The target was a GAF domain-containing protein from Hyphomicrobiales: MNAADPVPTIDQKTSSLARELEAALEAAAPFESGCESALEAALAGMDGLFLFQLHPEPEDDRWIGAVLLGSEDDQTMSIVTITASSGTVSVETLEHSQEPLARIVPAYAAVLTHLRPAA

The starting design was a 68-residue minibinder: SSEELKRILRKELEYFEDPEEVEIFKRIIRQELPDYELAELVVEIIDEAYEEVKRERRRRRGKKKKKR

Predicted complex (target, then binder):
């Protein structure tokens, strides 16, 4: 797309980081040490932080977690989905994700903020 | 404080599209909070807040009155 402004937007930077994360995880999968450890290792090599995960139910073959992508000034929350059977990885911003977790992450953050004392 | 959390959650839960999302949220609360009793208190407040959201949604849609 031709943009009037040549400066990359936050969405463009986040999309690039999301694809980089997908590639790193797919190249390293499957991790017998767990998806959390693999994700943290991948994020250490890029601008990203692991937030938390949804532990899978016994019937569920998907691992789902929440991450922050981007620099300290332009961080964006994203949802990582790893299908255990195939090692397929999907990374989507909260705005583009169809996962229920995309709406849950802000609600969970609000709970944590309320529960954390200022001291 | 629990009333303040309920008010906060009402605002966040308005964006939830179906009840399954609330159940997932409660599961995350139970899994991630370290204090078992605190987690269950928060879950209870989530349930209360969501009931209020559901009541408000029904009110906004306008219930048909049954009249003879």

The site comprised a helical stretch of the target, from P100 to L115, and a neighbouring strand and loop around Q53 to P58. The binder laid its second helix across both, while its first and third helices met the helical stretch. All structures and outcomes here were predicted by computer, not measured. Each mutant was built on and compared with the best design so far, called the baseline.

The first mutant carried Y15Q, in helix 1, where the tyrosine only grazed target R103. Relative to the baseline, it did essentially nothing to predicted binding. The glutamine grazed R103 too, and binder E17 lost its contact with that arginine. The ring probably contributed little, and the starting design remained the baseline.

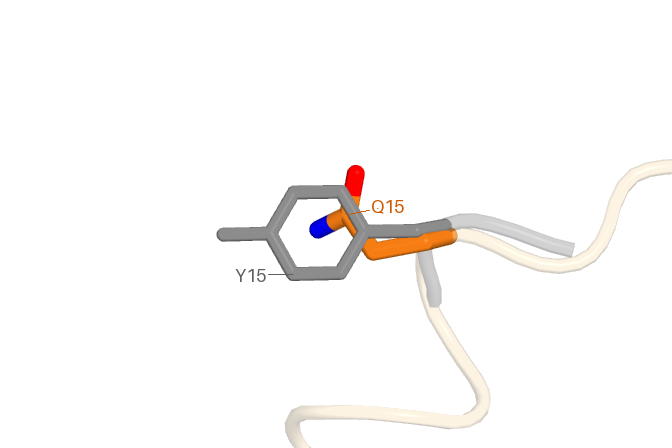
Y15Q is shown with the old side chain gray and the new one orange; target residues, blue in close-ups, are too distant to appear here. Here and below, any dashes link polar atoms that lie close in one sampled model; only those that persist from model to model count as bonds in the text.

In E12K/P19T/E21D, the original E12 lay against target A107, P19 had no steady partner, and E21 touched target P100 and formed a salt bridge with R103. Together, the substitutions left the computed affinity about the same and were not kept. K12 reached target A110 as well as A107, T19 stayed clear, and the shorter D21 held the salt bridge but lost P100. Small gains and losses may have cancelled.

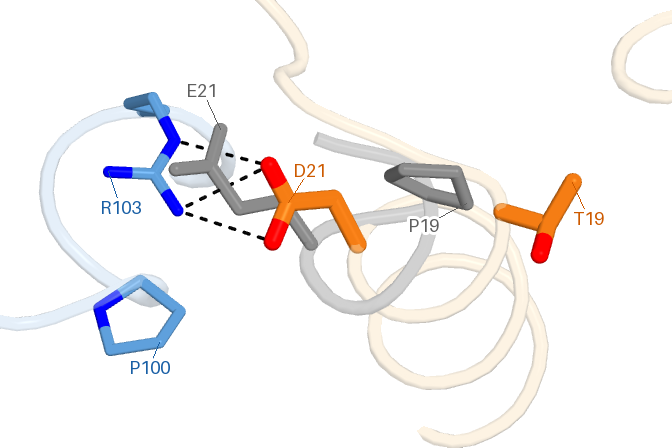
E21D and P19T are shown with target P100 and R103.

R27Q replaced a helix 2 arginine that formed a salt bridge with target E57. Following this substitution, the modelled complex was about equally stable, and the baseline stood. The glutamine found no lasting partner. Exposed salt bridges often add little because water solvates the separate charges well, which may have applied here.

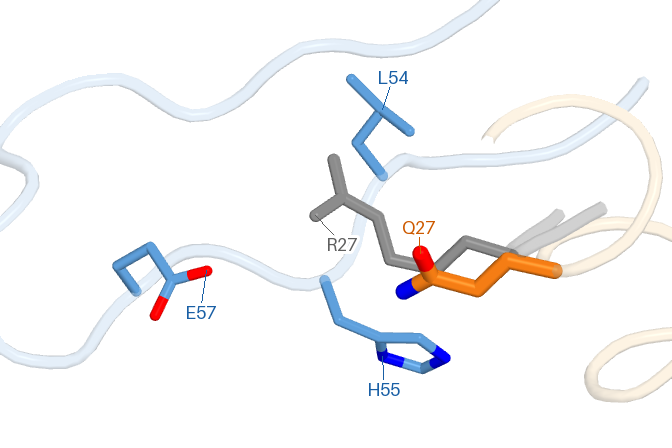
R27Q is shown with target L54, H55 and E57.

I8V shortened a helix 1 residue that brushed target A110 and H114. Of the baseline and this mutant, neither was predicted to be the better binder, so I8 stayed. The valine still brushed A110, while binder E4 came away from H114. The missing methyl group was probably too peripheral to matter.

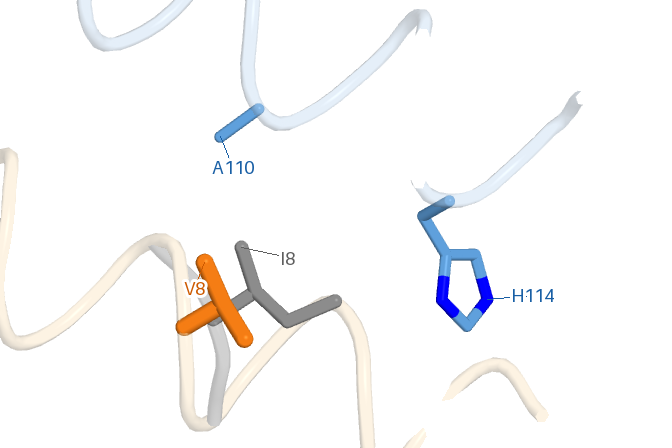
I8V is shown with target A110 and H114.

E12R/Y15S/F25W altered E12, beside target A107, Y15, at the fringe of target R103, and F25, which rested on target I104, A107 and Y108 from helix 2. The combination was predicted to be severely detrimental to binding and was discarded. The mutant could not be placed reliably on the target, so its contacts were unknown. Since other substitutions at 12 and 15 had been tolerated, a plausible inference is that tryptophan was too bulky for the space around F25.

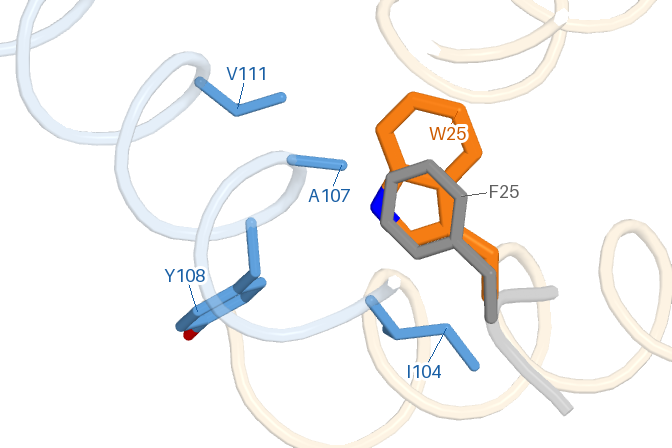
F25W is shown with target I104, A107, Y108 and V111.

R27E reversed the charge of the arginine paired with target E57. Its effect on predicted binding was negligible, and it was not adopted. E27 made no steady contact, and binder E17 and E21 lost their packing against target R103 and P100, respectively. That even a like charge was tolerated suggested the salt bridge was dispensable.

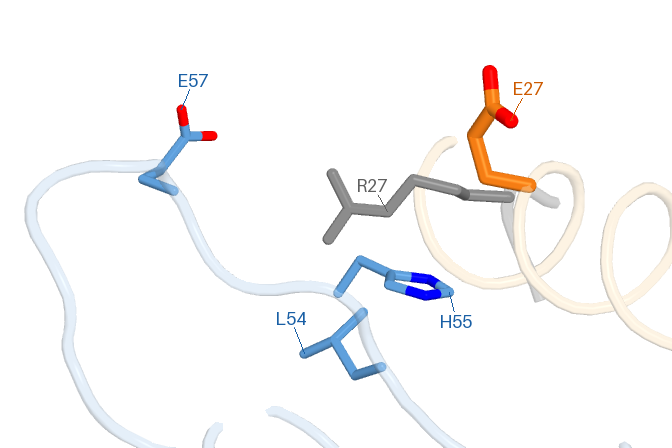
R27E is shown with target L54, H55 and E57.

I28Q/Q31Y/V42I involved helices 2 and 3. I28 had lain against target F52, L54 and Y108, Q31 had touched target H55 and hydrogen-bonded to its backbone, and V42 had met target V111. The change increased the binder's predicted affinity, and this mutant became the baseline. Q28 hydrogen-bonded to the backbone of target Q53 and H55 while nestling against L54, I104 and Y108. Y31 leaned on target H55, and I42 spanned V111 and L115. Binder F25 also gained target V111, and binder E32 gained packing and a hydrogen bond with H55. Glutamine may suit position 28 because its amide can satisfy backbone groups beside a nonpolar patch, though the three substitutions were not tested separately.

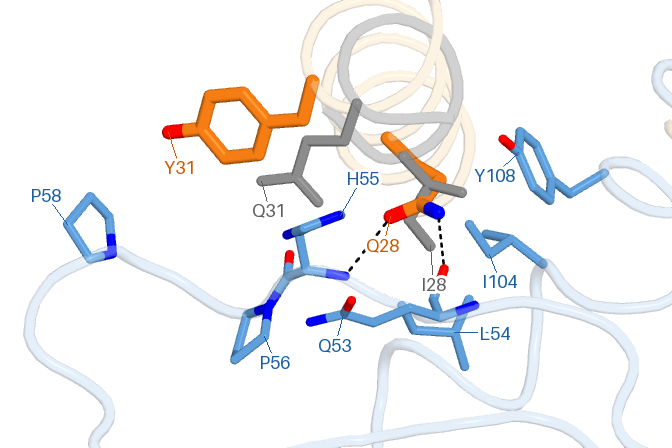
I28Q and Q31Y are shown with target residues including Q53, L54, H55, I104 and Y108.

In L9G/E12Q/F25R, L9 had skimmed target A107 and V111, E12 had touched P106 and A107, and F25 had covered I104, A107, Y108 and V111. The resulting complex was predicted to be far less stable, and the mutant was dropped. No dependable binding geometry emerged. Arginine would put a charge on a hydrophobic surface and glycine tends to weaken helices, so either could have been responsible.

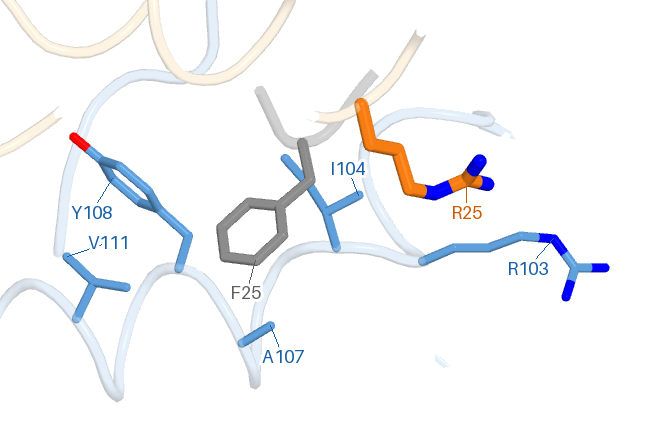
F25R, with the mutant overlaid on the baseline's pose, is shown with target R103, I104, A107, Y108 and V111.

L5D/F16M/E32T replaced L5, which sat against target V111 and H114, the loop residue F16, against I104, and E32, which touched H55 and Y108 and hydrogen-bonded to the former. Of the two designs, the baseline was the better predicted binder and was retained. D5 met target L115 instead, M16 kept I104, and T32 touched H55 and hydrogen-bonded to Y108. Binder S1 and E4 lost target H114, and Q28 lost its bond to target Q53. A carboxylate in place of leucine may have unseated the start of helix 1.

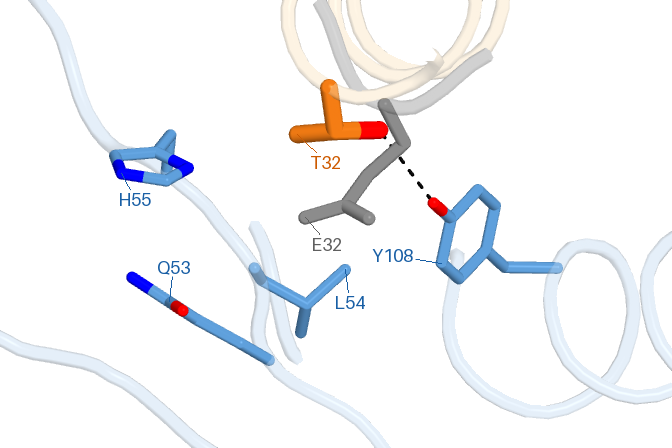
E32T is shown with target Q53, L54, H55 and Y108.

I24V/R27W/I29L lay wholly in helix 2. In this baseline, I24 touched target I104, R27 bonded to E57 and the backbone of H55 and P56, and I29 met Y108 and V111. The set was predicted to be detrimental to binding and was not kept. V24 only skimmed target L101, W27 traded the polar bonds for packing on H55, and L29 kept the same partners. Binder F25 lost target V111, Q28 its bond to Q53, and L33 its contact with L115, suggesting that the helix sat less snugly.

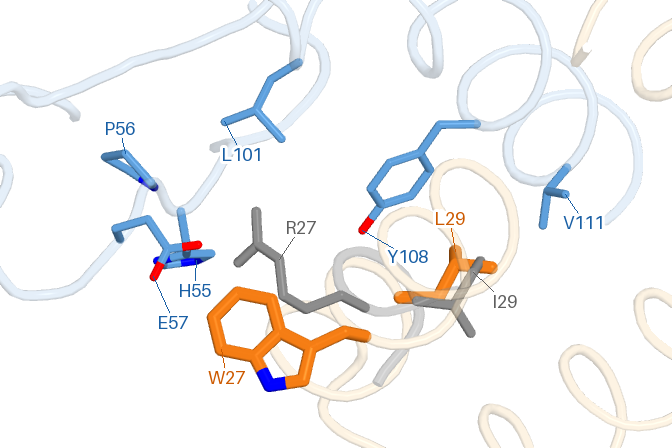
I29L and R27W are shown with target H55, P56, E57, L101, Y108 and V111.

E4R/R27Y/Q28I changed E4, which rested on target H114, along with R27 and Q28, both hydrogen-bonded to the target backbone around H55. It reduced predicted binding, leaving the baseline in place. R4 hardly reached H114, Y27 had no steady partner, and I28 packed against target F52 and Y108. An isoleucine side chain cannot form hydrogen bonds, so the result fitted a useful role for Q28 without isolating it.

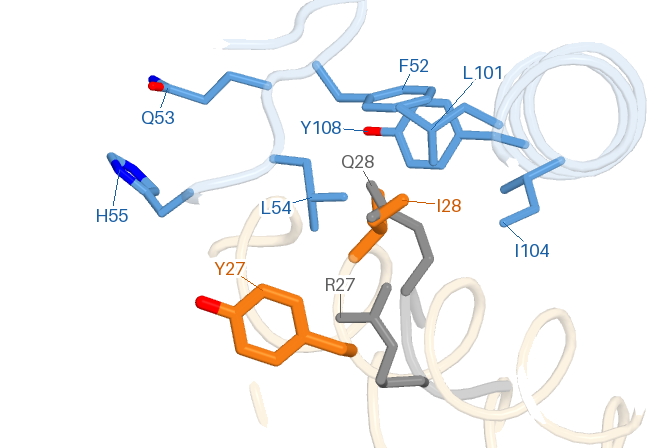
Q28I and R27Y are shown with target residues including F52, Q53, H55 and Y108.

E21H replaced the helix 2 glutamate that lay against target R103 and formed a salt bridge with it. The substitution increased the computed affinity and was carried into a new baseline. H21 packed against both P100 and R103 of the target, with no salt bridge. As the only substitution, it could be credited with the gain. A flat ring probably covers the proline and arginine better than a carboxylate does, consistent with aspartate bringing no gain in the earlier combination.

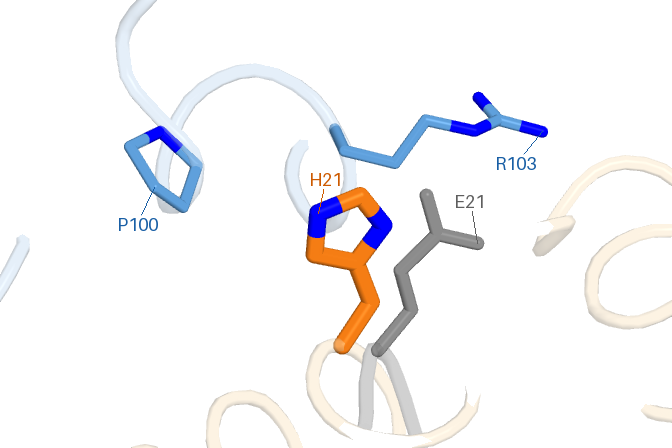
E21H is shown with target P100 and R103.

In L5A/R27Y/L38F, L5 had contacted target V111 and H114, R27 by now only skirted P56, E57 and P58, and L38 in helix 3 grazed L115. Following these substitutions, the modelled complex was less stable, and they were set aside. A5 shifted to target L115, Y27 met H55, and F38 reached L115, R116 and P117. Helix 1 gained contacts further along, but binder S1 and E4 lost target H114, and I42 lost V111. The added contacts apparently could not make up for the packing lost around L5.

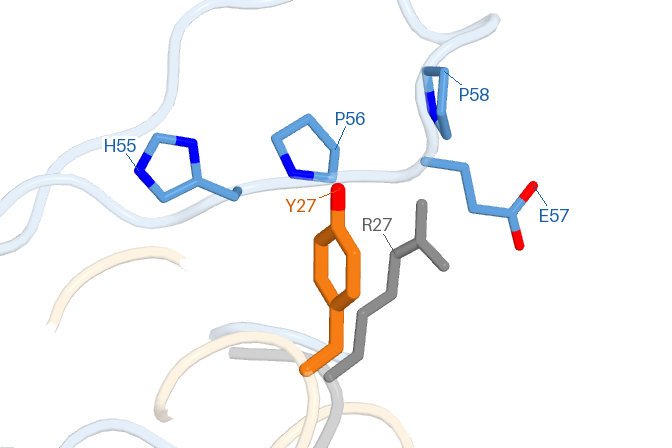
R27Y is shown with target H55, P56, E57 and P58.

L5K/I24F/R27Q changed the same L5 and R27, together with I24, which lay against target L101 and I104. The baseline was by far the better predicted binder and stayed. The mutant's position on the target was too uncertain to read contacts from. R27Q alone had been neutral earlier, so charge at 5 or crowding at 24 seemed the likelier cause.

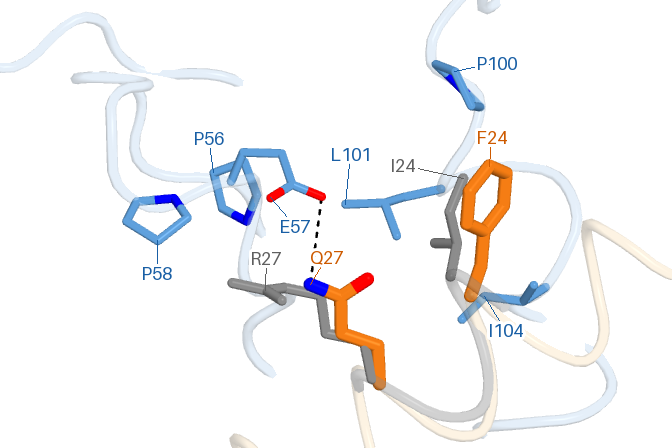
I24F and R27Q are shown with target P56, E57, P58, P100, L101 and I104.

F16W enlarged the loop residue resting on target I104 and A107. It was predicted to be neutral for binding, and F16 was retained. Tryptophan kept the same partners, suggesting that there was room for a larger ring but little for it to gain.

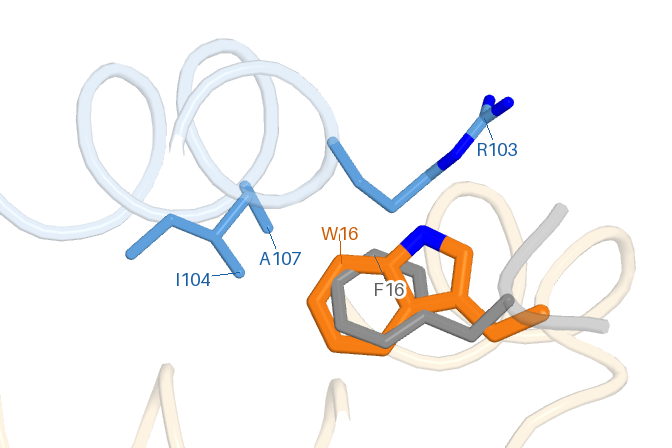
F16W is shown with target R103, I104 and A107.

E12M/I29M/I42K affected each helix: E12 had touched target P106 and A107, I29 had met Y108 and V111, and I42 had met V111 and L115. It sharply reduced predicted binding and was discarded. No trustworthy arrangement of the complex was found. A lysine facing valine and leucine was a plausible cause, because burying a charge is costly, but the methionines could not be excluded.

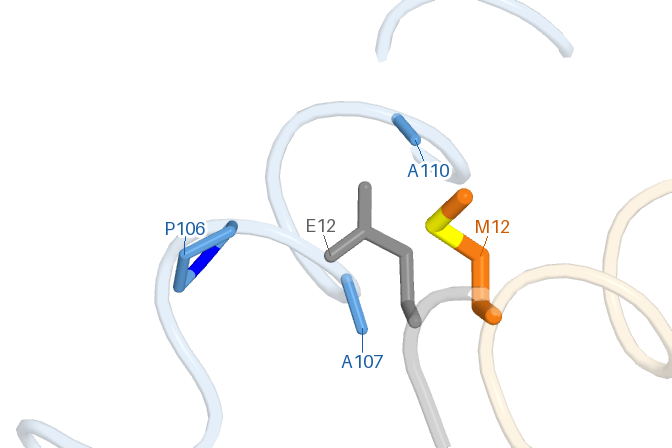
E12M is shown with target P106, A107 and A110.

In L5R/Y15F/Y31H, L5 had rested on target V111 and H114, Y15 had no steady partner, and Y31 had leaned on target H55. The change greatly decreased the computed affinity and was not kept. F15 remained clear of the target and H31 still met H55, but R5 moved to L115. Binder S1 and E4 again lost target H114, and E12 lost P106. This recurring shift pointed to the loss of L5 as the likely cause.

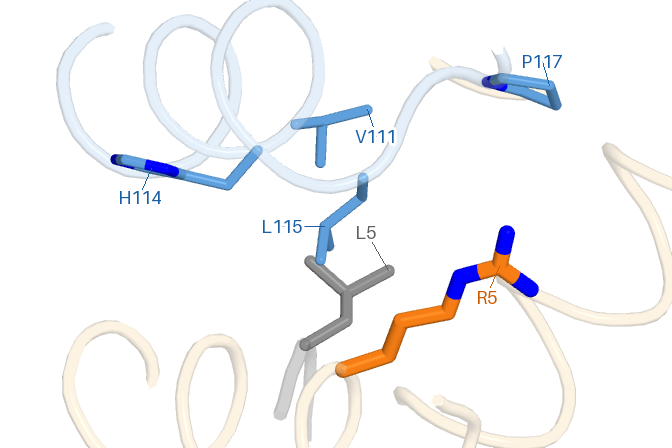
L5R is shown with target V111, H114, L115 and P117.

I8N/F16L/R27Q replaced I8, lightly touching target A110 and H114, F16, against I104 and A107, and R27, at the edge of the target loop. The complex was predicted to be less stable, so the baseline held. N8 and Q27 had no steady partners, and L16 moved to target R103. Despite some new packing by binder L9 and Q28, E4 lost target H114, I24 lost I104, and Q28 lost its bond to Q53. Poorer coverage of I104 may have contributed, as may asparagine's low helix propensity.

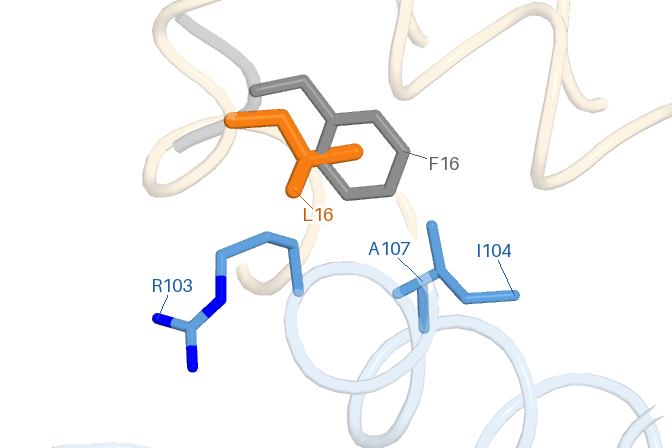
F16L is shown with target R103, I104 and A107.

The best design carried E21H/I28Q/Q31Y/V42I and was predicted to bind far better than the starting one: SSEELKRILRKELEYFEDPEHVEIFKRQIRYELPDYELAELIVEIIDEAYEEVKRERRRRRGKKKKKR

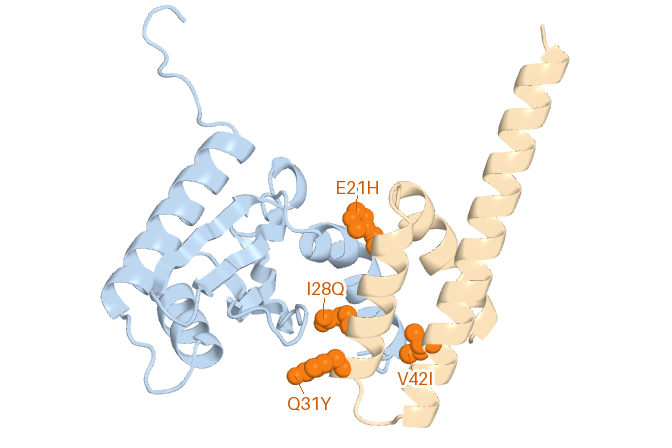
The final complex is shown with the target pale blue, the binder pale orange and the side chains that differ from the start as orange spheres.

Against this target, the predictions favored a hydrophobic binder face along the helical stretch: L5 on target V111 and H114, an aromatic residue at 16 on I104 and A107, I24 on L101 and I104, F25 among I104, A107, Y108 and V111, I29 on Y108 and V111, and I42 on V111 and L115. At the strand and loop, they favored a glutamine at binder position 28 bonding to the backbone of target Q53 and H55, with binder Y31 and E32 also engaging H55. Histidine at binder position 21, against target P100 and R103, was the only gain traced to a single substitution.

Binder positions 8, 15 and 27 tolerated the single substitutions tried but gained nothing from them. The predictions disfavored charge at 5, 25 or 42, a small residue at 5, resizing I24, enlarging F25 and giving up the hydrogen bonds of Q28. Each of those cautions came from mutants with several substitutions, so each remains an inference, with the case for keeping L5 the most often repeated.